Q: The starting design is a nanobody with this sequence: QLQLVESGGGLVQPGGSLRLSCEASGSISGILFMAWYRQAPGKQRELVAWIAIFGKTYYADSVKGRFTISRDNAKNTVYLQMNSLRPEDTAIYYCAADQYTDEDYEEHWGKGTPVTVSS

Its target is a bacterial D-ribose pyranase: MKKRGIINAQLAGLIAGLGHKDTFMIGDGGMPIPKGVEIVDLALCGGVPTFRQVMDAILDEAEIEQYTIANEIEEKNPELLTYIREKLPSAEGNMVPHTELKEMSRNVKFAVRTGEFTPYPNIILRAGVAFPA

Modelled complex:
Amino acid sequence: MKKRGIINAQLAGLIAGLGHKDTFMIGDGGMPIPKGVEIVDLALCGGVPTFRQVMDAILDEAEIEQYTIANEIEEKNPELLTYIREKLPSAEGNMVPHTELKEMSRNVKFAVRTGEFTPYPNIILRAGVAFPA
Amino acid sequence: QLQLVESGGGLVQPGGSLRLSCEASGSISGILFMAWYRQAPGKQRELVAWIAIFGKTYYADSVKGRFTISRDNAKNTVYLQMNSLRPEDTAIYYCAADQYTDEDYEEHWGKGTPVTVSS
């Protein structure tokens, strides 16, 4: 048994397999599943796991150089926007209309579904190069 | 088709209270959250509060501590309890819902209920 970090075998394997500039998505519990994209479905029930819980676990193990989120998050979920910016202060942050984010999601290597049902909790992450602190 | 009908608006003196209601009917499956917005004359519509399907709430800073959003699932109704009203709370209040249908987000709006806070 792993002593720490991500213990879900599918997700742990996918995170370990990320190369520089690979992209993946973390999304809400209602997220449509793009054809051809591997899905890690972590949703147990409403609110479990939260977007933050999944983000925290992934960011503890993966270096992220860029993220993309929906413009709509700024008005409708400003607390989540604040969380994202605080967790990824060095990454390049991009904002696009939600419809464009949905189109971009077709090209990610995999998508992680959470149990989050608050507004616009969808993020596309691009893997960077890991550097020791 | 999702329908949203607001009620409970009116004229009230500063420091008073009102309770707004928004009843959802029709195709209510897939609602992620319901929200109250307001629009004062000559200003942009602004978000006041929302309540998500599993109970999490949000309030704009201008109304925190004075307004409470709640839901009665048996009646498919969301309420906005507005206490300690101020003249700057004067606006048309709109109920809105964001709904997942098939693969899209759809945003639905009520027609609004006017609130006037005046001495």
């Amino acid at each position: 048994m792993k002593k720490r970090g991500i213990i879900n075998a599918q997700l742990a394997g996918l995170i370990a397999g990320l190369g520089h500039k690979d992209t993946f998505m973390i999304g809400d519990g209602g997220m449509p599943i793009p054809k051809g994209v591997e899905i890690v479905d972590l949703a147990l029930c409403g609110g479990v796991p939260t977007f933050r819980q999944v983000m925290d676990a992934i960011l503890d193990e993966a270096e992220i150089e860029q993220y993309t989120i929906a413009n709509e998050i700024e008005e409708k979920n400003p607390e989540l926007l604040t969380y994202i910016r605080e967790k990824l202060p060095s990454a390049e942050g991009n904002m696009v209309p939600h419809t464009e984010l949905k189109e971009m999601s077709r090209n990610v290597k995999f998508a992680v579904r959470t149990g989050e049902f608050t507004p616009y909790p969808n993020i596309i992450l691009r893997a960077g190069v890991a550097f020791p602190a | 088709q999702l329908q949203l009908v607001e009620s409970g608006g009116g004229l009230v003196q500063p420091g008073g209270s009102l309770r707004l209601s928004c009843e959802a009917s029709g195709s209510i499956s897939g609602i992620l959250f319901m929200a109250w917005y307001r629009q004062a004359p000559g200003k942009q519509r602004e978000l006041v509060a929302w309540i998500a399907i599993f109970g999490k709430t949000y309030y704009a800073d201008s109304v925190k501590g004075r307004f409470t959003i709640s839901r009665d699932n048996a009646k498919n109704t969301v309420y906005l309890q507005m206490n300690s009203l101020r003249p700057e709370d004067t606006a048309i209040y709109y109920c809105a819902a964001d709904q997942y249908t098939d693969e899209d987000y759809e945003e639905h709006w009520g027609k609004g209920t006017p609130v006037t806070v005046s001495s």

How does the nanobody sit on it?

A: It has no reliable placement, so its contacts are unknown. The structures here are computed, and every effect on binding is a prediction drawn from them, not a measurement. Numbering runs sequentially along each chain, without an antibody scheme.

Q: What does F33L+Y105D do, in the binder's CDR1 and CDR3?

A: It gives a poorer predicted binder, so the starting design remains the parent sequence. Two aromatic side chains give way to a leucine and an acid, but neither design has a dependable pose from which to explain the result.

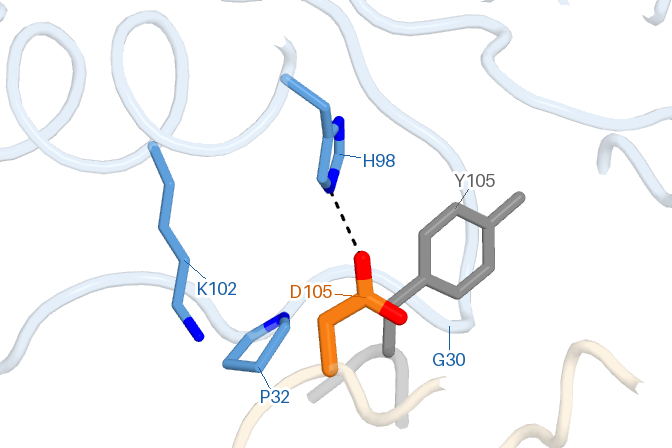
Y105D near target G30, P32, H98 and K102, with the old binder laid onto the new pose, the old side chain gray, the new one orange and target residues blue. Dashes in these pictures mark polar contacts in a single prediction; only those that persist from model to model count as bonds in the text.

Q: And Y105R?

A: Predicted affinity is higher, and this becomes the parent sequence. The nanobody now takes a defined position, with its R105 forming a salt bridge to target D28 and lying against target H98 and Y120. A long, positive side chain probably helps anchor CDR3 by pairing with that acid, as neutral tyrosine cannot.

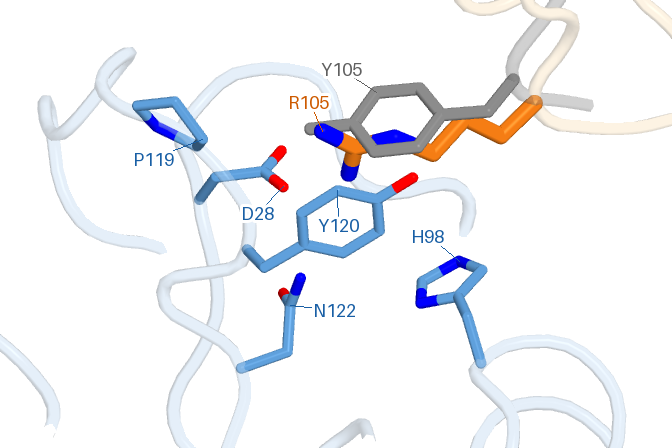
Y105R with target D28, H98, P119, Y120 and N122.

Q: What about F33V+A52H, in CDR1 and CDR2?

A: This design is a far poorer predicted binder and is dropped. In the parent sequence, binder F33 rests on target P119 and binder A52 on target T118; afterward the pose is uncertain. Histidine may crowd a space that suits alanine, or valine may fall short of the proline, but their effects cannot be separated.

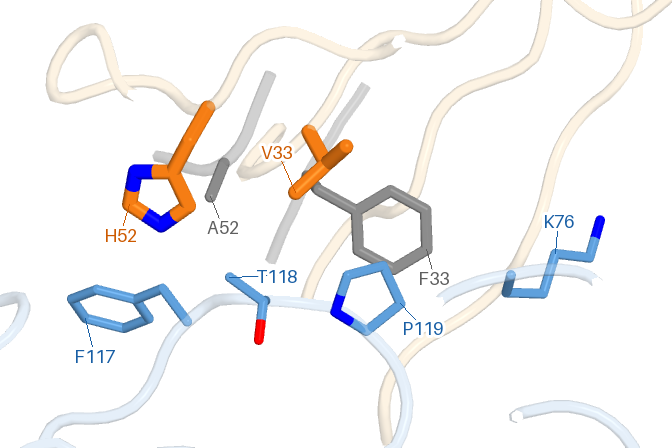
F33V+A52H with target K76, F117, T118 and P119.

Q: How does Y100F fare in CDR3?

A: Predicted affinity is lower, so tyrosine stays. Binder Y100 hydrogen-bonds to target D28 and lies across target D28, G30, M31 and P32. Phenylalanine keeps the ring but lacks the hydroxyl, and the design no longer docks reliably, which suggests that the hydrogen bond helps position the loop.

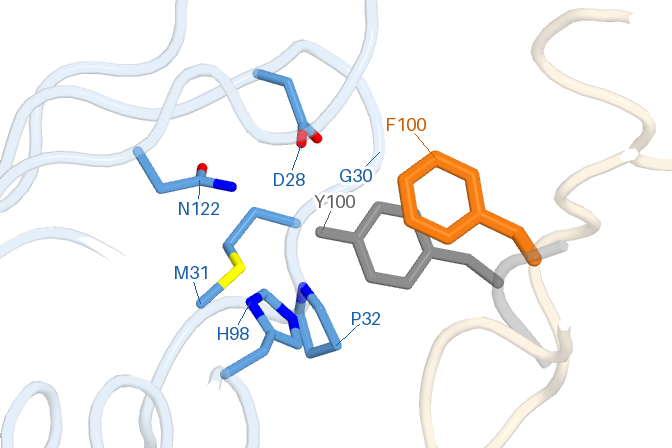
Y100F with target D28, G30, M31, P32, H98 and N122.

Q: What happens with F33L+F54G?

A: The pair makes a better predicted binder, and both changes enter the parent sequence. Binder L33 still meets target P119. In CDR2, F54 lies against target G46 and F117, whereas glycine only grazes G46.

Elsewhere, binder K56 gains a salt bridge to target E79, and binder R105 gains hydrogen bonds to the backbone of target F117 and T118. Binder D98 loses its salt bridge to target K76 and hydrogen bond to target Y120, and binder Y100 leaves target M31. Removing bulk may let the nanobody settle differently, though neither change can be credited alone.

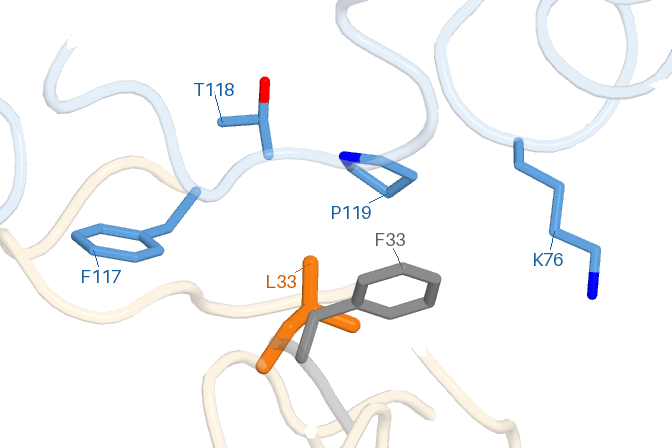
F33L with target K76, F117, T118 and P119.

Q: What is the effect of R105H?

A: Predicted affinity is far lower, and arginine is kept. Binder R105 hydrogen-bonds to the backbone of target F117 and T118, while the histidine design has no trustworthy placement. Histidine is shorter and mostly neutral, so it plausibly cannot reproduce those bonds.

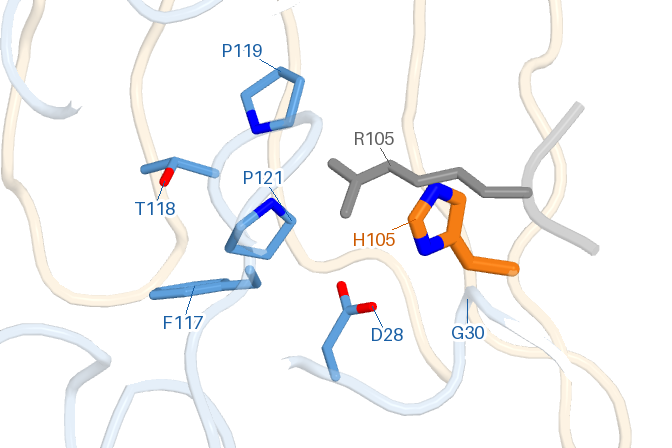
R105H with target D28, G30, F117, T118, P119 and P121.

Q: And E103V, also in CDR3?

A: It is a poorer predicted binder, so glutamate remains. Either side chain only brushes target P32, but with valine the hydrogen bond from binder Y100 to target D28 disappears. The cost may be indirect, with a branched, nonpolar residue altering how the loop sits.

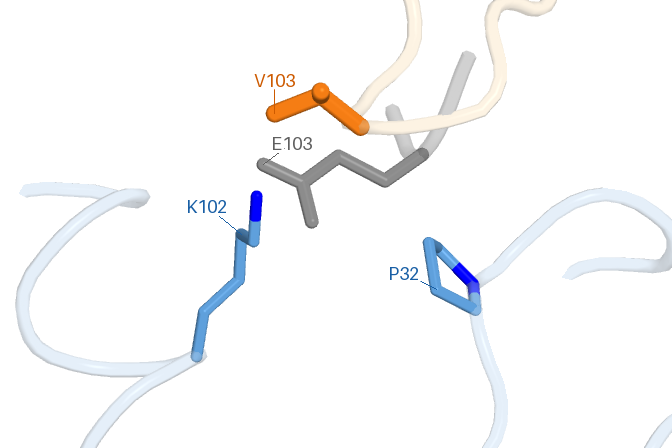
E103V with target P32 and K102.

Q: How does R105E compare with the parent sequence?

A: Its predicted affinity is far lower, and the change is discarded. The binder loses its defined pose. Charged glutamate cannot donate the hydrogen bonds that arginine offers the backbone of target F117 and T118, and it may also be repelled by nearby target D28.

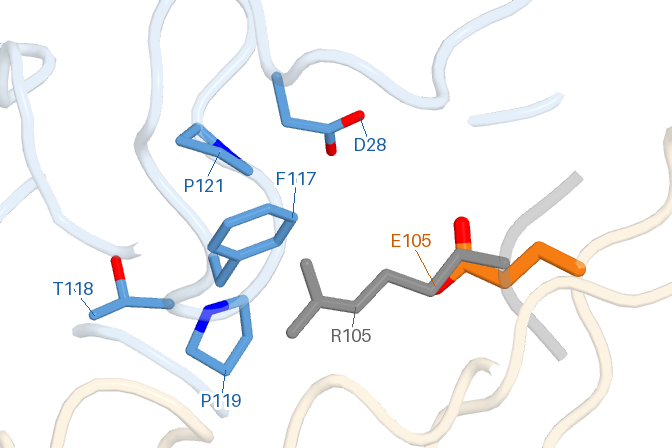
R105E laid onto the earlier design's pose, with target D28, F117, T118, P119 and P121.

Q: What about R105Y, which restores the starting residue?

A: That makes a far poorer predicted binder, so R105 stays. With tyrosine, the nanobody's position is again unresolved. A rigid ring ending in a hydroxyl seems unable to replace arginine's flexible reach to the backbone of target F117 and T118.

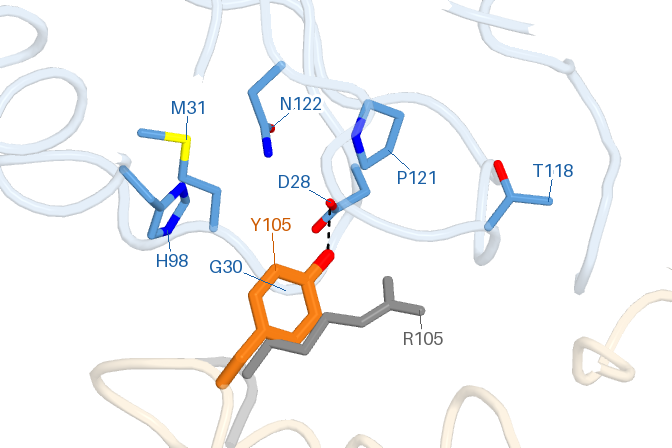
R105Y with target D28, G30, M31, H98, T118, P121 and N122.

Q: What comes of I53L+D104W, in CDR2 and CDR3?

A: Predicted affinity is far lower, and neither change is kept. Binder I53 touches target G46 and F117, while leucine retains only F117. Binder D104 forms a salt bridge with K102 on a target helix; tryptophan instead spreads over target M25, M31, P32, H98, K102 and N122.

Binder E103 picks up a salt bridge to target K102, and binder Y58 loses contact with target E79. The broad tryptophan contact apparently does not make up for the disturbed fit, though either change could be responsible.

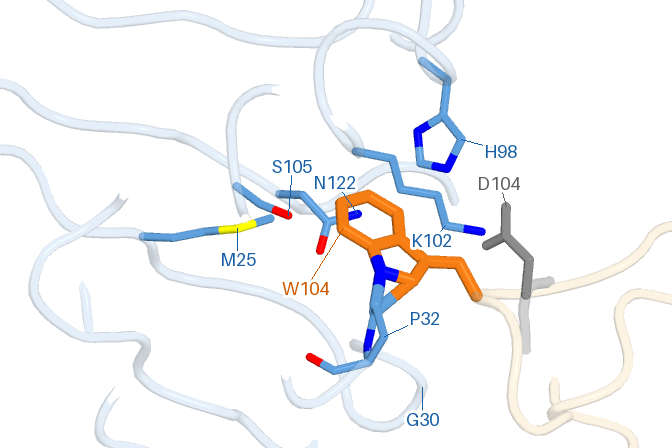
D104W with target M25, G30, P32, H98, K102, S105 and N122.

Q: How does W50Y do in CDR2?

A: The design is a poorer predicted binder, so tryptophan stays. Binder W50 hydrogen-bonds to the backbone of target K76 and covers target T118 and P119. Tyrosine keeps only the T118 contact, while binder L47 and A52 lose their contacts with target K76 and T118, respectively.

Binder R45 gains a salt bridge to target E75 but also approaches the like charge of target K76. The larger indole ring seems better suited to spanning this patch.

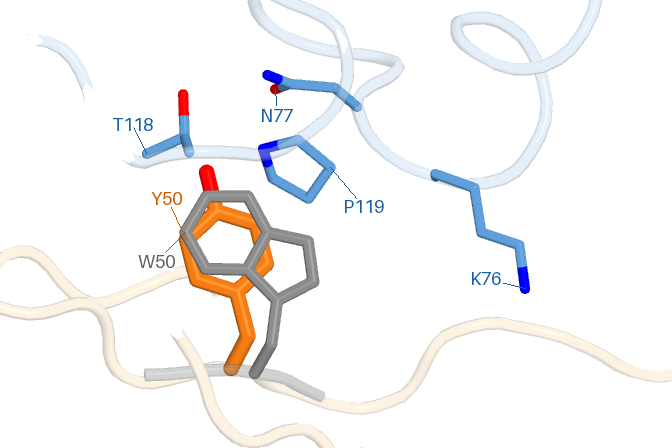
W50Y with target K76, N77, T118 and P119.

Q: What does L32V do in CDR1?

A: Predicted affinity is higher, and valine joins the parent sequence. Both residues rest against target F117, but with valine, binder Y100 reaches that ring too. The shorter side chain may leave room for CDR1 and CDR3 to close around it.

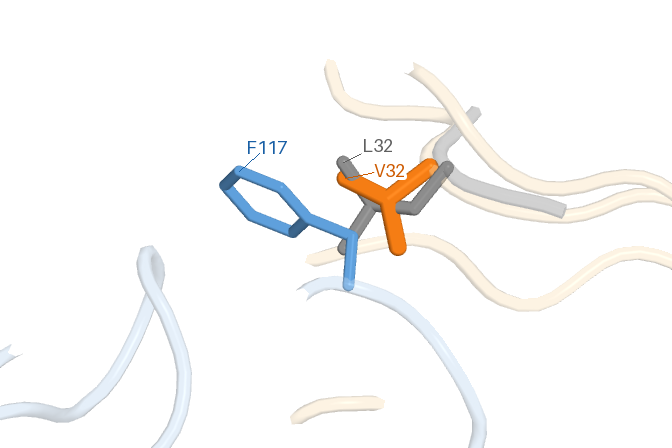
L32V with target F117.

Q: And A52V+R105P?

A: This is a far poorer predicted binder, and the parent sequence is unchanged. Binder A52 sits against target T118 and binder R105 bonds to the target backbone there, but the new design cannot be placed with confidence. Proline cannot donate hydrogen bonds and constrains the loop, while valine adds bulk. Either or both may matter.

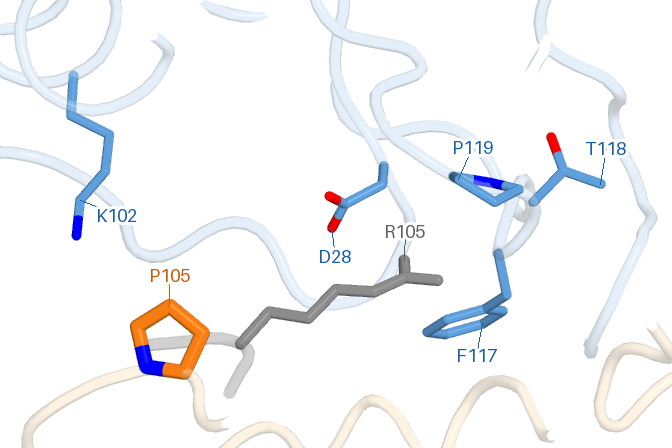
R105P laid onto the earlier design's pose, with target D28, K102, F117, T118 and P119.

Q: What about V32I+Y58L, in CDR1 and CDR2?

A: Predicted affinity is lower, so both are set aside. Binder I32 still touches target F117, and binder L58, like the tyrosine, meets P78 and E79 on a target helix. However, binder L33 loses contact with target T118, and binder I53 with target F117. The pair may disturb neighboring packing, with each change's share unknown.

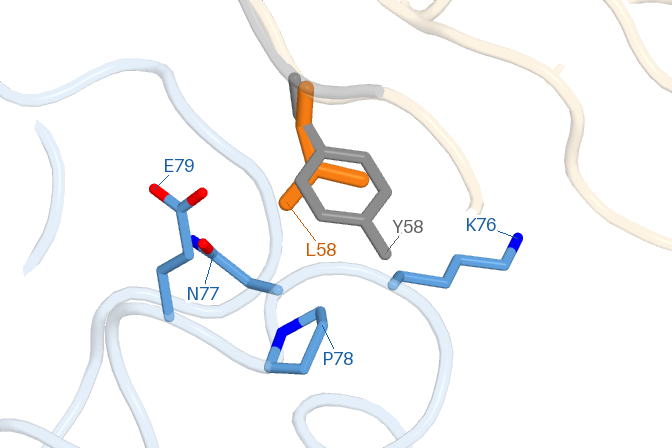
Y58L with target K76, N77, P78 and E79.

Q: How does R105Y fare now that the parent sequence carries V32?

A: It is again a far poorer predicted binder, and arginine is retained. Tyrosine only skims target Y120, in place of arginine's hydrogen bonds to the backbone of target F117 and T118. Binder I53 also parts from target G46. The missing backbone bonds are a likely cause.

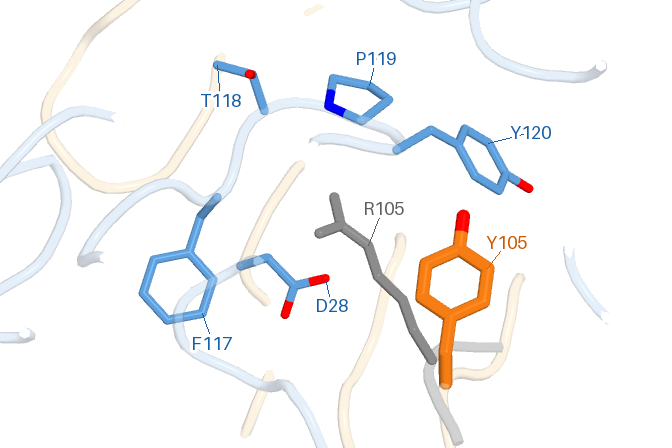
R105Y with target D28, F117, T118, P119 and Y120.

Q: Which design comes out best overall?

A: The one carrying L32V+F33L+F54G+Y105R. It is a far better predicted binder than the start, with a confidently modeled interface.

Its sequence is: QLQLVESGGGLVQPGGSLRLSCEASGSISGIVLMAWYRQAPGKQRELVAWIAIGGKTYYADSVKGRFTISRDNAKNTVYLQMNSLRPEDTAIYYCAADQYTDEDREEHWGKGTPVTVSS

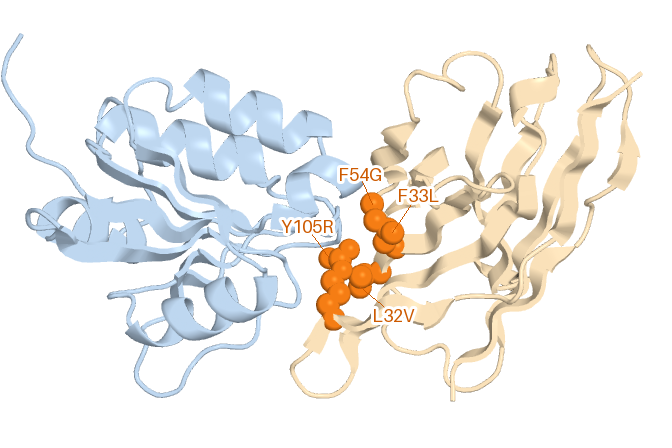
The whole final complex, with the target pale blue, the binder pale orange and the side chains that differ from the start as orange spheres.

Q: What does this target want from a binder?

A: Most clearly, the predictions favor arginine at binder position 105, bonding to the backbone of target F117 and T118. Around the target loop from F117 to P119, they favor the compact nonpolar binder residues V32, L33, A52 and I53, with glycine at 54 and the broad ring of W50. At binder position 100 they favor tyrosine, whose hydroxyl can bond to target D28.

The modeled interface also matches charges: binder K56 with target E79, binder D104 with target K102, and binder E107 with target K76. Binder framework residues Y37 and L47 also meet target K76, and binder Y58 covers target P78 and E79, although no design isolates these contributions.

The predictions argue against replacing binder R105, removing the hydroxyl of Y100, shrinking W50 to tyrosine or putting valine at 103. Extra bulk at binder position 52 or 104 also looks best avoided, though that evidence comes only from paired changes.